The target is a YgiT-type zinc finger protein from a Candidatus Woesearchaeota archaeon.

Target sequence: MKKCYICGKGELKKKIIPYKLYGIEVGKYKGEKCTKCGEVFYSEEEVDRMTKRVKELGLWGLETKTKVTKVGNSLDIRINKKIVEFLNIKQGEEVTIYPESKGKLVITI

Starting nanobody, numbered sequentially along the chain: QVQLQESGGGLVQAGGSLRLSCAASGSNFRFRSRTWYRQAPGKQREWVATMGPLGNPHYASSVEGRFTLSRDNAKNTVYLQMNSLKPEDTAVYYCNLVRGSKAYWGQGTQVTVSS

A model of the two together, with the target as the first chain:
């Protein structure tokens, strides 16, 4: 019986855990979940399978950095090509944009 | 090779705030946990907080409600926002990552909270 590597208090129990990323079902993966803190641990082989599948689905690297630019009296944000392809955004499409919080901007396609 | 770099420590008055950073280099570690520990003089190293491999944060009871984890996967970095700091939070804060059977530790960053 293994103790949790993080909290040291719970047991690690083997579970098959479904994983979604950006609303897309990636798959189900074998993990060990702590009974106390809820943390999940994966073998290196399982991490490799998860990573491969995320890449196959085109979901790897959708978290990107870009700089805000100024155009006239307003500011622009360039949308990375991978994000454009994932969301299937076309030139000329109308989108809804609103702040979700003081630190989070949402664009609804 | 995996390397961890902590930053953001310093001296702050009680009630103040600091943000610690733990940057990892070598490869992307999205599906691996990143853990903060701290060690005060004369005490054993203690667990503070863990960002789980799927992005779920976990906190020690002594810091819950005051400390907040976040992460930036593009920078391979985990942040620990420490608010409402107390003199008892004074310690060297270490970032840890486990890959396979090997643990990687940063050099630590000193946090000192004066009364």
């Amino acid at each position: 019986m293994k103790k949790c590597y993080i909290c040291g208090k719970g047991e690690l129990k083997k579970k098959i855990i479904p994983y979604k990323l950006y609303g897309i079902e990636v798959g189900k993966y074998k993990g060990e979940k702590c009974t106390k803190c809820g943390e999940v641990f994966y073998s290196e082989e399982e991490v490799d399978r998860m990573t491969k599948r995320v890449k196959e689905l085109g979901l790897w690297g959708l978290e990107t950095k870009t700089k805000v630019t100024k155009v006239g009296n307003s500011l622009d944000i360039r949308i990375n090509k991978k994000i454009v392809e994932f969301l299937n955004i076309k030139q000329g499409e109308e989108v809804t944009i609103y702040p979700e919080s003081k630190g989070k901007l949402v664009i609804t396609i | 090779q995996v390397q961890l770099q902590e930053s953001g420590g310093g001296l702050v008055q009680a009630g103040g705030s600091l943000r610690l950073s733990c940057a990892a280099s070598g490869s992307n570690f999205r599906f691996r946990s990143r853990t903060w520990y701290r060690q005060a003089p004369g005490k054993q190293r203690e667990w503070v907080a863990t960002m789980g491999p799927l992005g779920n944060p976990h906190y020690a009871s002594s810091v819950e409600g005051r400390f907040t984890l976040s992460r930036d996967n593009a920078k391979n970095t985990v942040y620990l926002q420490m608010n409402s700091l107390k003199p008892e939070d004074t310690a060297v804060y270490y970032c840890n990552l486990v890959r396979g059977s090997k643990a990687y530790w940063g050099q630590g960053t000193q946090v000192t909270v004066s009364s």

All structures and changes in binding described here come from prediction, not measurement.

The first trial makes the mutation R30L in the binder's CDR1, where Arg30 rests against the target's Trp60. This variant is predicted to be a weaker binder than the starting design. It cannot be placed on the target with confidence, so the structural cause is unclear, and the starting sequence remains the working design.

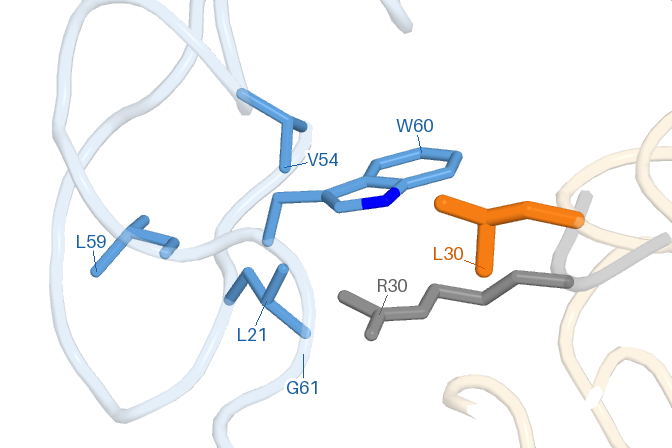
R30L is shown with target residues Leu21, Val54, Leu59 and Trp60, with the old side chain in gray, the new one in orange and the target's residues in blue. Here and below, any dashes link polar atoms that lie close in one sampled model; the discussion ignores those that don't recur across predictions.

The next trial, P53S, alters CDR2, where Pro53 lies against the target's Val40 and Tyr42. In the prediction, P53S appears highly beneficial to binding. Ser53 keeps the Tyr42 contact and hydrogen bonds to Glu39 and the backbone of Val40, while its own backbone also bonds to Glu39. Elsewhere, the binder's Arg32 gains a hydrogen bond to the backbone of Tyr42. Proline has neither a backbone NH nor a hydroxyl, and supplying both beside a target strand probably explains the gain. P53S enters the working design.

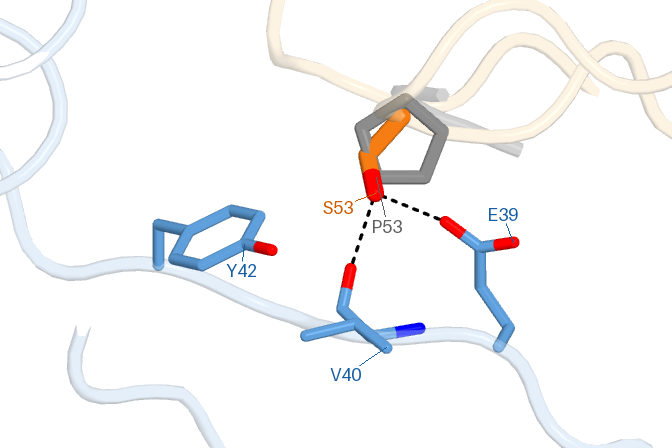
P53S is shown with target residues Glu39, Val40 and Tyr42.

R30P replaces the binder's Arg30, which in the new working design both touches the target's Trp60 and hydrogen bonds to its backbone. The predicted result is that binding deteriorates sharply. No reliable bound arrangement emerges. Proline lacks arginine's reach and restricts the backbone, either of which could unsettle CDR1, and Arg30 stays.

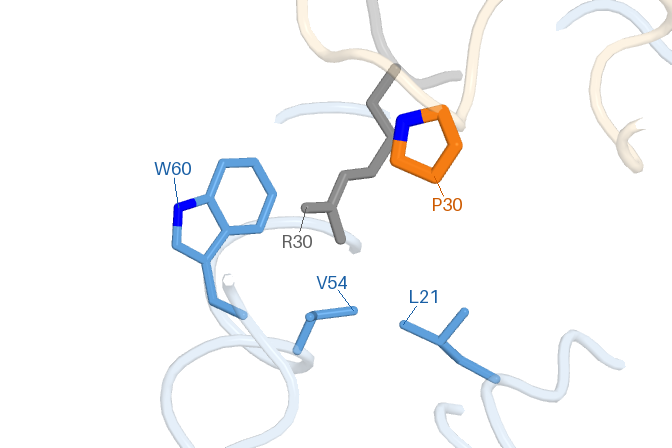
R30P is shown with target residues Leu21, Val54 and Trp60.

S53W puts the largest side chain in place of the binder's Ser53, which bonds to the target's Glu39 and Val40 and touches Tyr42. When binding is modelled, the variant binds far less strongly than the working design. Its position on the target is uncertain, but an indole ring is probably too large for a spot where the two chains approach so closely. The mutation is dropped.

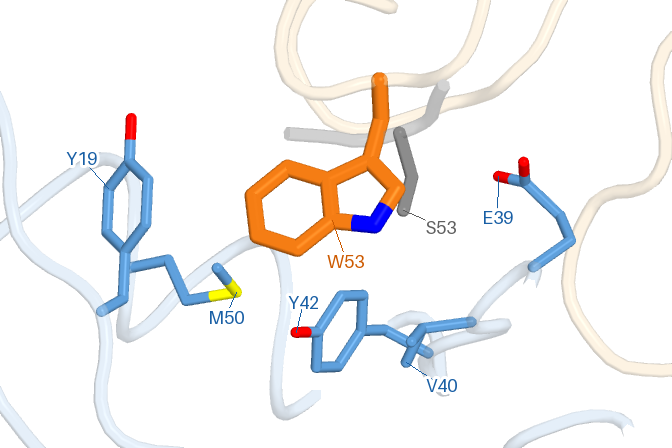
S53W is shown with target residues Tyr19, Glu39, Val40, Tyr42 and Met50.

A103Q lengthens a CDR3 residue, Ala103, that has no consistent contact with the target. Against the working design, this variant wins on predicted affinity. Gln103 only grazes the target's Tyr5, and the binder's Phe31 loses a contact with Thr51, so the contacts do not explain the gain. A103Q joins P53S in the working design.

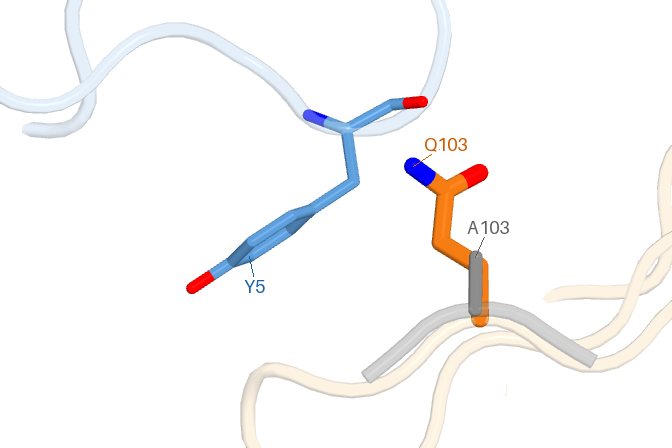
A103Q is shown with target residue Tyr5.

S33P changes Ser33 in CDR1, which sits against the target's Glu39 and hydrogen bonds to it. The variant is predicted to be about equal to the working design in binding. Pro33 gives up the hydrogen bond but touches both Glu39 and Phe41, while the binder's Arg32 trades its bond to the Tyr42 backbone for contact with Val47. The added nonpolar contact may offset the lost bonds. With no clear gain, Ser33 stays.

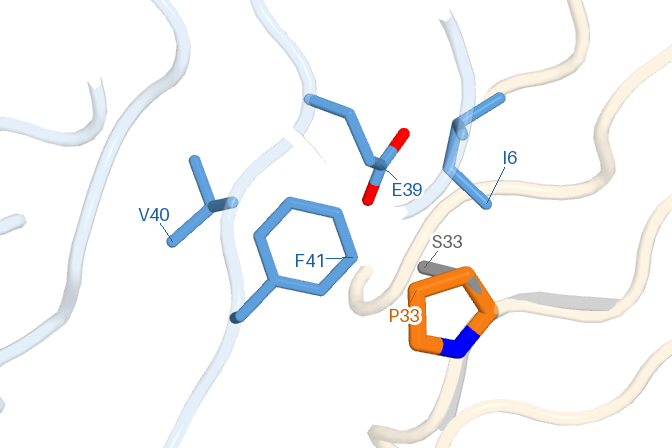
S33P is shown with target residues Ile6, Glu39, Val40 and Phe41.

R30F substitutes an aromatic ring for the binder's Arg30, with its contact and hydrogen bond to the target's Trp60. In the model, R30F appears inconsequential for binding. Phe30 still lies against Trp60, though without the bond. Elsewhere, the binder's Arg71 gains a salt bridge to the target's Glu63, while its Asp72 loses one to Lys65. A flat ring may cover tryptophan about as well as arginine does, although these other shifts blur the comparison. The working design is unchanged.

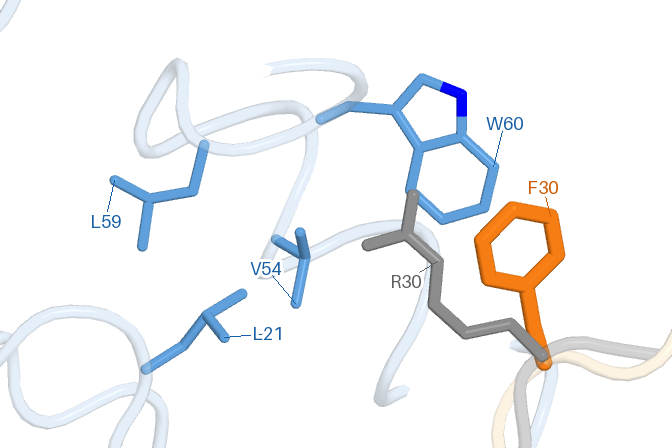
R30F is shown with target residues Leu21, Val54, Leu59 and Trp60.

S33R places a long, positive side chain where the binder's Ser33 hydrogen bonds to the target's Glu39. Here the prediction is that binding deteriorates. Arg33 touches Glu39 and Phe41 but forms no salt bridge, and the binder's Arg32 and Tyr37 lose their bonds to the backbones of Tyr42 and Ile6. The extra bulk seems to shift the binder, so a nearby opposite charge brings no reward. S33R is set aside.

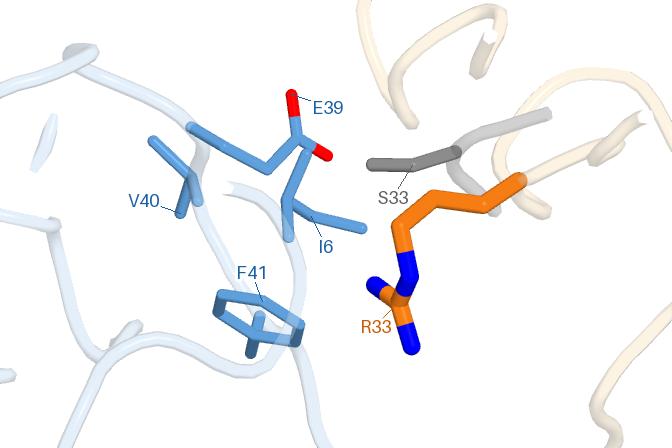
S33R is shown with target residues Ile6, Glu39, Val40 and Phe41.

S53G removes the side chain of the binder's Ser53, which sits by the target's Glu39, Val40 and Tyr42. In the computed complex, the variant binds less strongly than the working design. Gly53 retains only the hydrogen bond from its backbone to Glu39, and the neighboring Leu54 loses contact with Tyr42. This suggests that serine's hydroxyl contributes beyond its backbone NH, although glycine's flexibility may also carry a cost. Ser53 is kept.

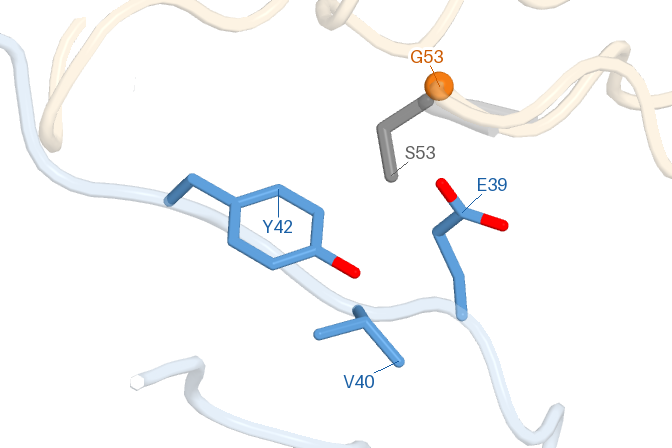
S53G is shown with target residues Glu39, Val40 and Tyr42.

S33W exchanges the binder's Ser33, a hydrogen-bonding partner of the target's Glu39, for a large aromatic residue. Against the working design, the variant loses on predicted affinity. Trp33 meets the target's Tyr5 and Phe41, but the binder's Arg32 and Tyr37 again lose their bonds to the target backbone, and Ser53 loses a bond to Glu39. As with arginine, bulk here appears to buy new contacts at the expense of the surrounding polar network. The mutation is not adopted.

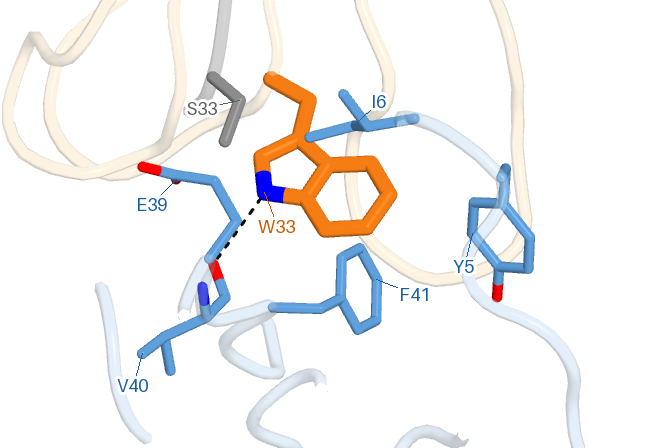
S33W is shown with target residues Tyr5, Ile6, Glu39, Val40 and Phe41.

R30G strips away the binder side chain that lies against the target's Trp60 and bonds to its backbone. The R30G variant is expected to be a weaker binder than the working design. Gly30 leaves Trp60 and only brushes Val47, while the binder's Arg32 loses its bond to Tyr42 and Asp72 its salt bridge to Lys65. Uncovering the tryptophan and loosening the loop are both plausible causes. Arg30 remains.

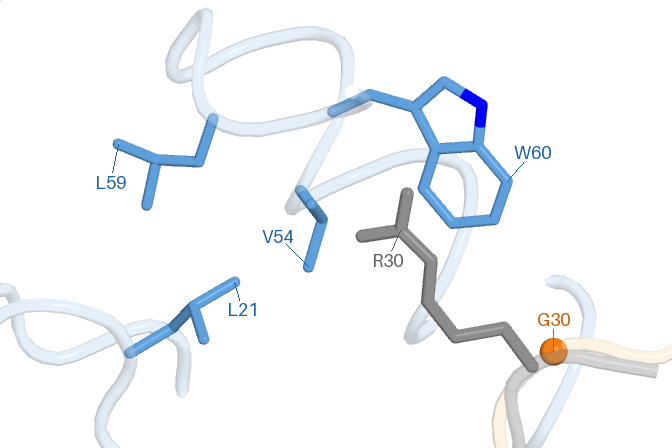
R30G is shown with target residues Leu21, Val54, Leu59 and Trp60.

S33A removes only the hydroxyl from the binder's Ser33, beside the target's Glu39. By prediction, S33A appears to make little difference to binding. Ala33 still touches Glu39 without bonding to it, and no other contacts are lost. Taken with the proline, arginine and tryptophan variants, this implies that a compact residue matters more here than the hydrogen bond. The working design keeps its serine.

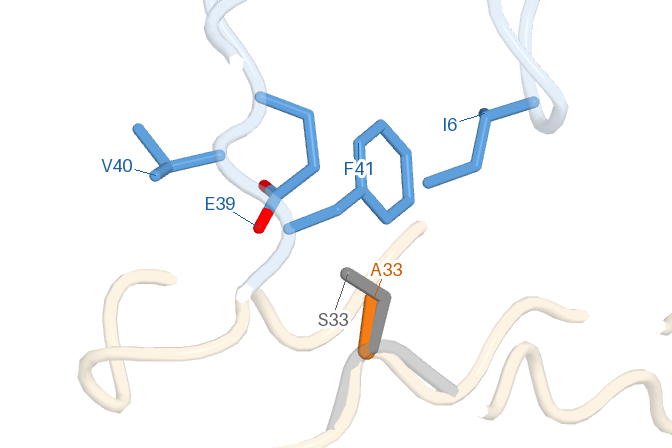
S33A is shown with target residues Ile6, Glu39, Val40 and Phe41.

L54D introduces a negative charge in CDR2, where Leu54 rests against the target's Tyr19 and Tyr42. The computed outcome is that binding holds roughly steady. Asp54 makes only marginal contact with Tyr19, and the binder's Ser53 loses contact with Tyr42, while Phe31 picks up Thr51 and Gln103 settles against Tyr5. Either leucine contributes little or these gains compensate for its loss. L54D is not carried forward.

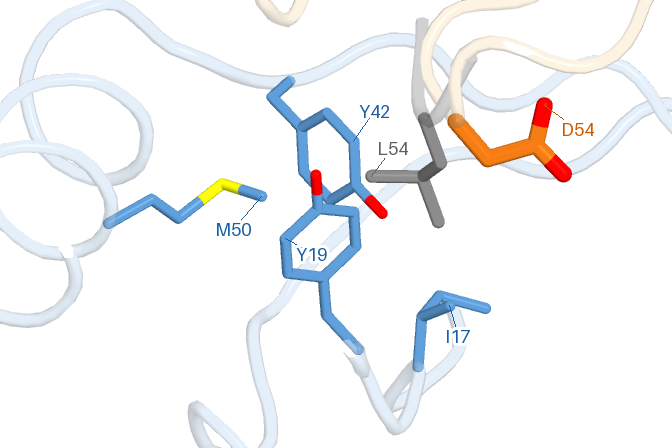
L54D is shown with target residues Ile17, Tyr19, Tyr42 and Met50.

R32P replaces Arg32 in CDR1, which forms a salt bridge with the target's Glu44 and a hydrogen bond to the backbone of Tyr42. The variant is predicted to bind much less strongly than the working design. Pro32 makes no lasting contact with the target. The binder's Arg99 also loses its salt bridge to Glu44, and Ser33 its bond to Glu39. Losing the charge pairing probably matters, though proline may also distort the loop, and this trial cannot separate the two effects. Arg32 is retained.

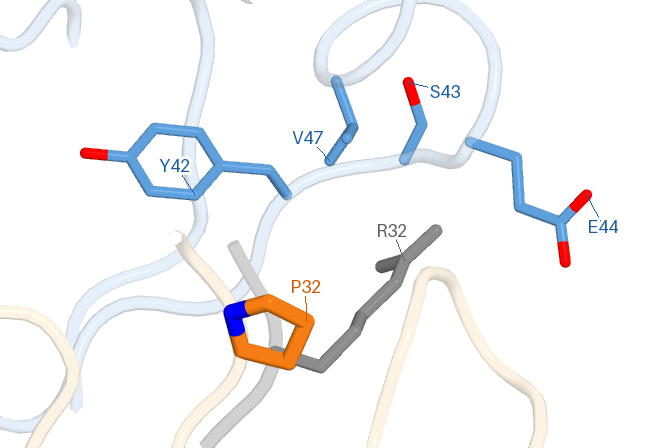
R32P is shown with target residues Tyr42, Ser43, Glu44 and Val47.

R30I puts a branched aliphatic residue in place of the binder's Arg30, the partner of the target's Trp60. Compared with the working design, the variant loses on modelled affinity. Ile30 touches Trp60 but cannot bond to its backbone. Phenylalanine also lacks that bond and is tolerated, so isoleucine's shorter, nonplanar shape is the likelier problem. The mutation is discarded.

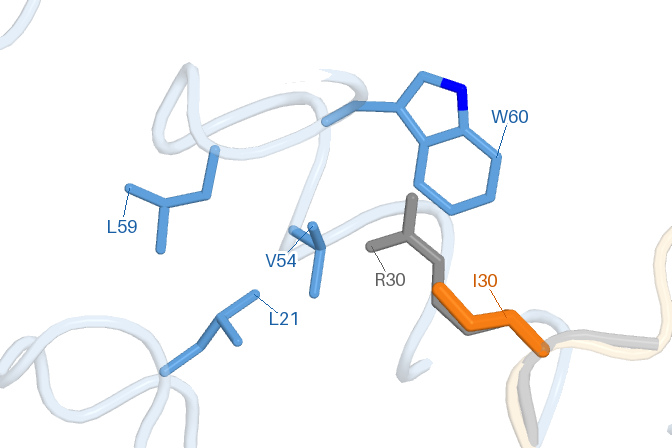
R30I is shown with target residues Leu21, Val54, Leu59 and Trp60.

S53L makes the binder's position 53 larger and nonpolar, where serine bonds to the target's Glu39 and Val40 and touches Tyr42. This variant is predicted to be a far weaker binder than the working design. The model finds no dependable way to seat it. Leucine offers no hydroxyl and probably crowds the target strand, so Ser53 stays.

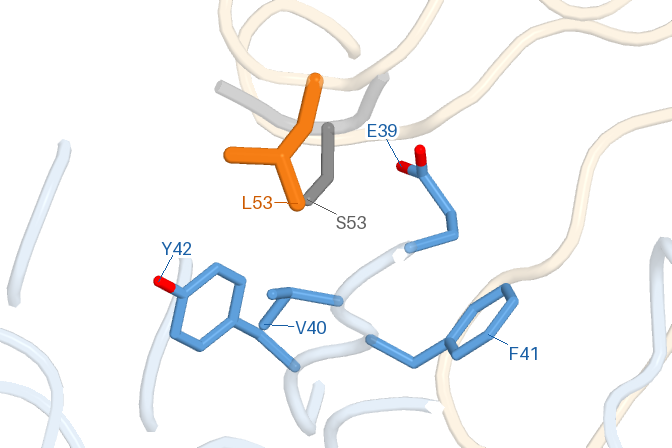
S53L is shown with target residues Glu39, Val40, Phe41 and Tyr42.

S53I tries leucine's isomer in place of the same serine, beside the target's Glu39, Val40 and Tyr42. In the prediction, S53I appears severely detrimental to binding. Ile53 keeps the backbone bond to Glu39 and touches Val40 and Tyr42, but serine's other hydrogen bonds vanish and the binder's Leu54 parts from Tyr42. Glycine lacks the same bonds at a smaller cost, which suggests that bulk adds a penalty of its own. S53I is dropped.

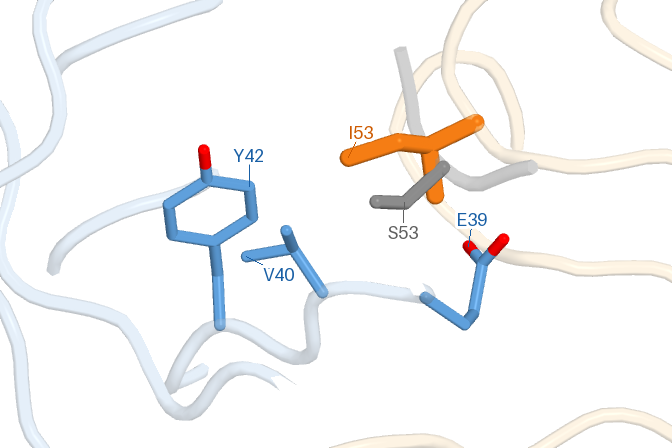
S53I is shown with target residues Glu39, Val40 and Tyr42.

R30L is now tested alongside P53S and A103Q, replacing an arginine that touches the target's Trp60 and bonds to its backbone. The predicted effect is that binding deteriorates greatly. Leu30 keeps the Trp60 contact without the hydrogen bond, and the binder's Arg32 gains contact with Val47. The direction agrees with the isoleucine result, but such modest contact changes do not explain the size of the loss. The working design stands.

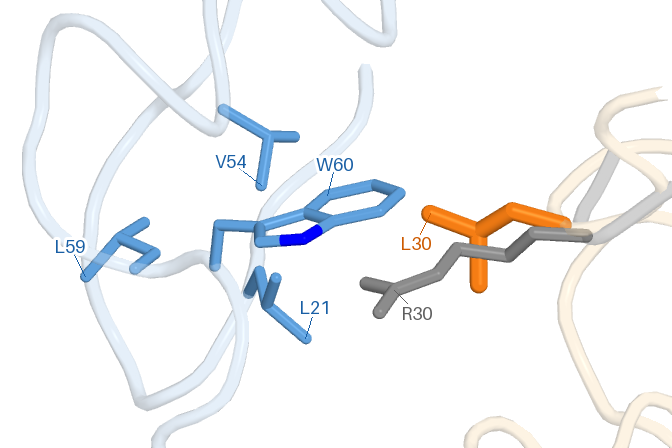
R30L is shown with target residues Leu21, Val54, Leu59 and Trp60.

F31R puts a charge in place of Phe31 in CDR1, whose ring nestles among the target's Tyr19, Val47 and Met50. When modelled, the variant binds far less strongly than the working design. No trustworthy complex is obtained. The likely reason is that this hydrophobic patch suits an aromatic ring and offers little to compensate for burying a charge. Phe31 is kept.

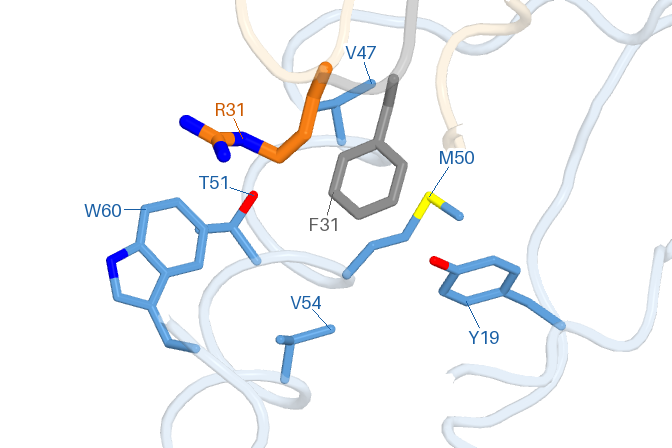
F31R is shown with target residues Tyr19, Val47, Met50, Thr51, Val54 and Trp60.

The best design overall carries P53S and A103Q. It is predicted to bind far better than the starting nanobody, with moderate confidence in the modelled interface.

Final sequence: QVQLQESGGGLVQAGGSLRLSCAASGSNFRFRSRTWYRQAPGKQREWVATMGSLGNPHYASSVEGRFTLSRDNAKNTVYLQMNSLKPEDTAVYYCNLVRGSKQYWGQGTQVTVSS

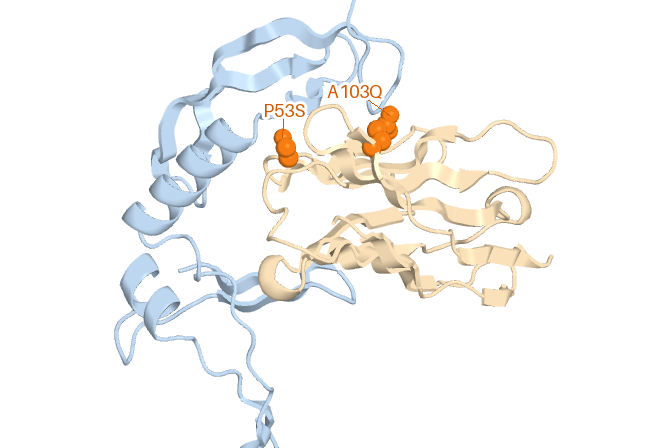
The whole final complex is shown with the target in pale blue, the binder in pale orange and the side chains that differ from the start as orange spheres.

For this target, the predictions favor a binder whose interface is carried by positions 30 to 32 in CDR1 and position 53 in CDR2. Position 53 calls for a small hydrogen-bonding residue, serine, against the target's Glu39 and Val40. Position 31 favors phenylalanine on the hydrophobic patch of Tyr19, Val47 and Met50, and position 32 favors arginine paired with Glu44, although each is tested against only one drastic substitute. Position 30 prefers a long or flat side chain, arginine or phenylalanine, against Trp60. Position 33 needs only to be compact, position 54 accepts aspartate as well as leucine, and glutamine is favored over alanine at 103 for reasons the contacts leave open.

The predictions argue against proline, glycine and bulky hydrophobic residues at 53, and against leucine, isoleucine, glycine and proline at 30. They also disfavor arginine at 31, proline at 32 and large side chains at 33, where added contacts come at the cost of hydrogen bonds to the target's backbone.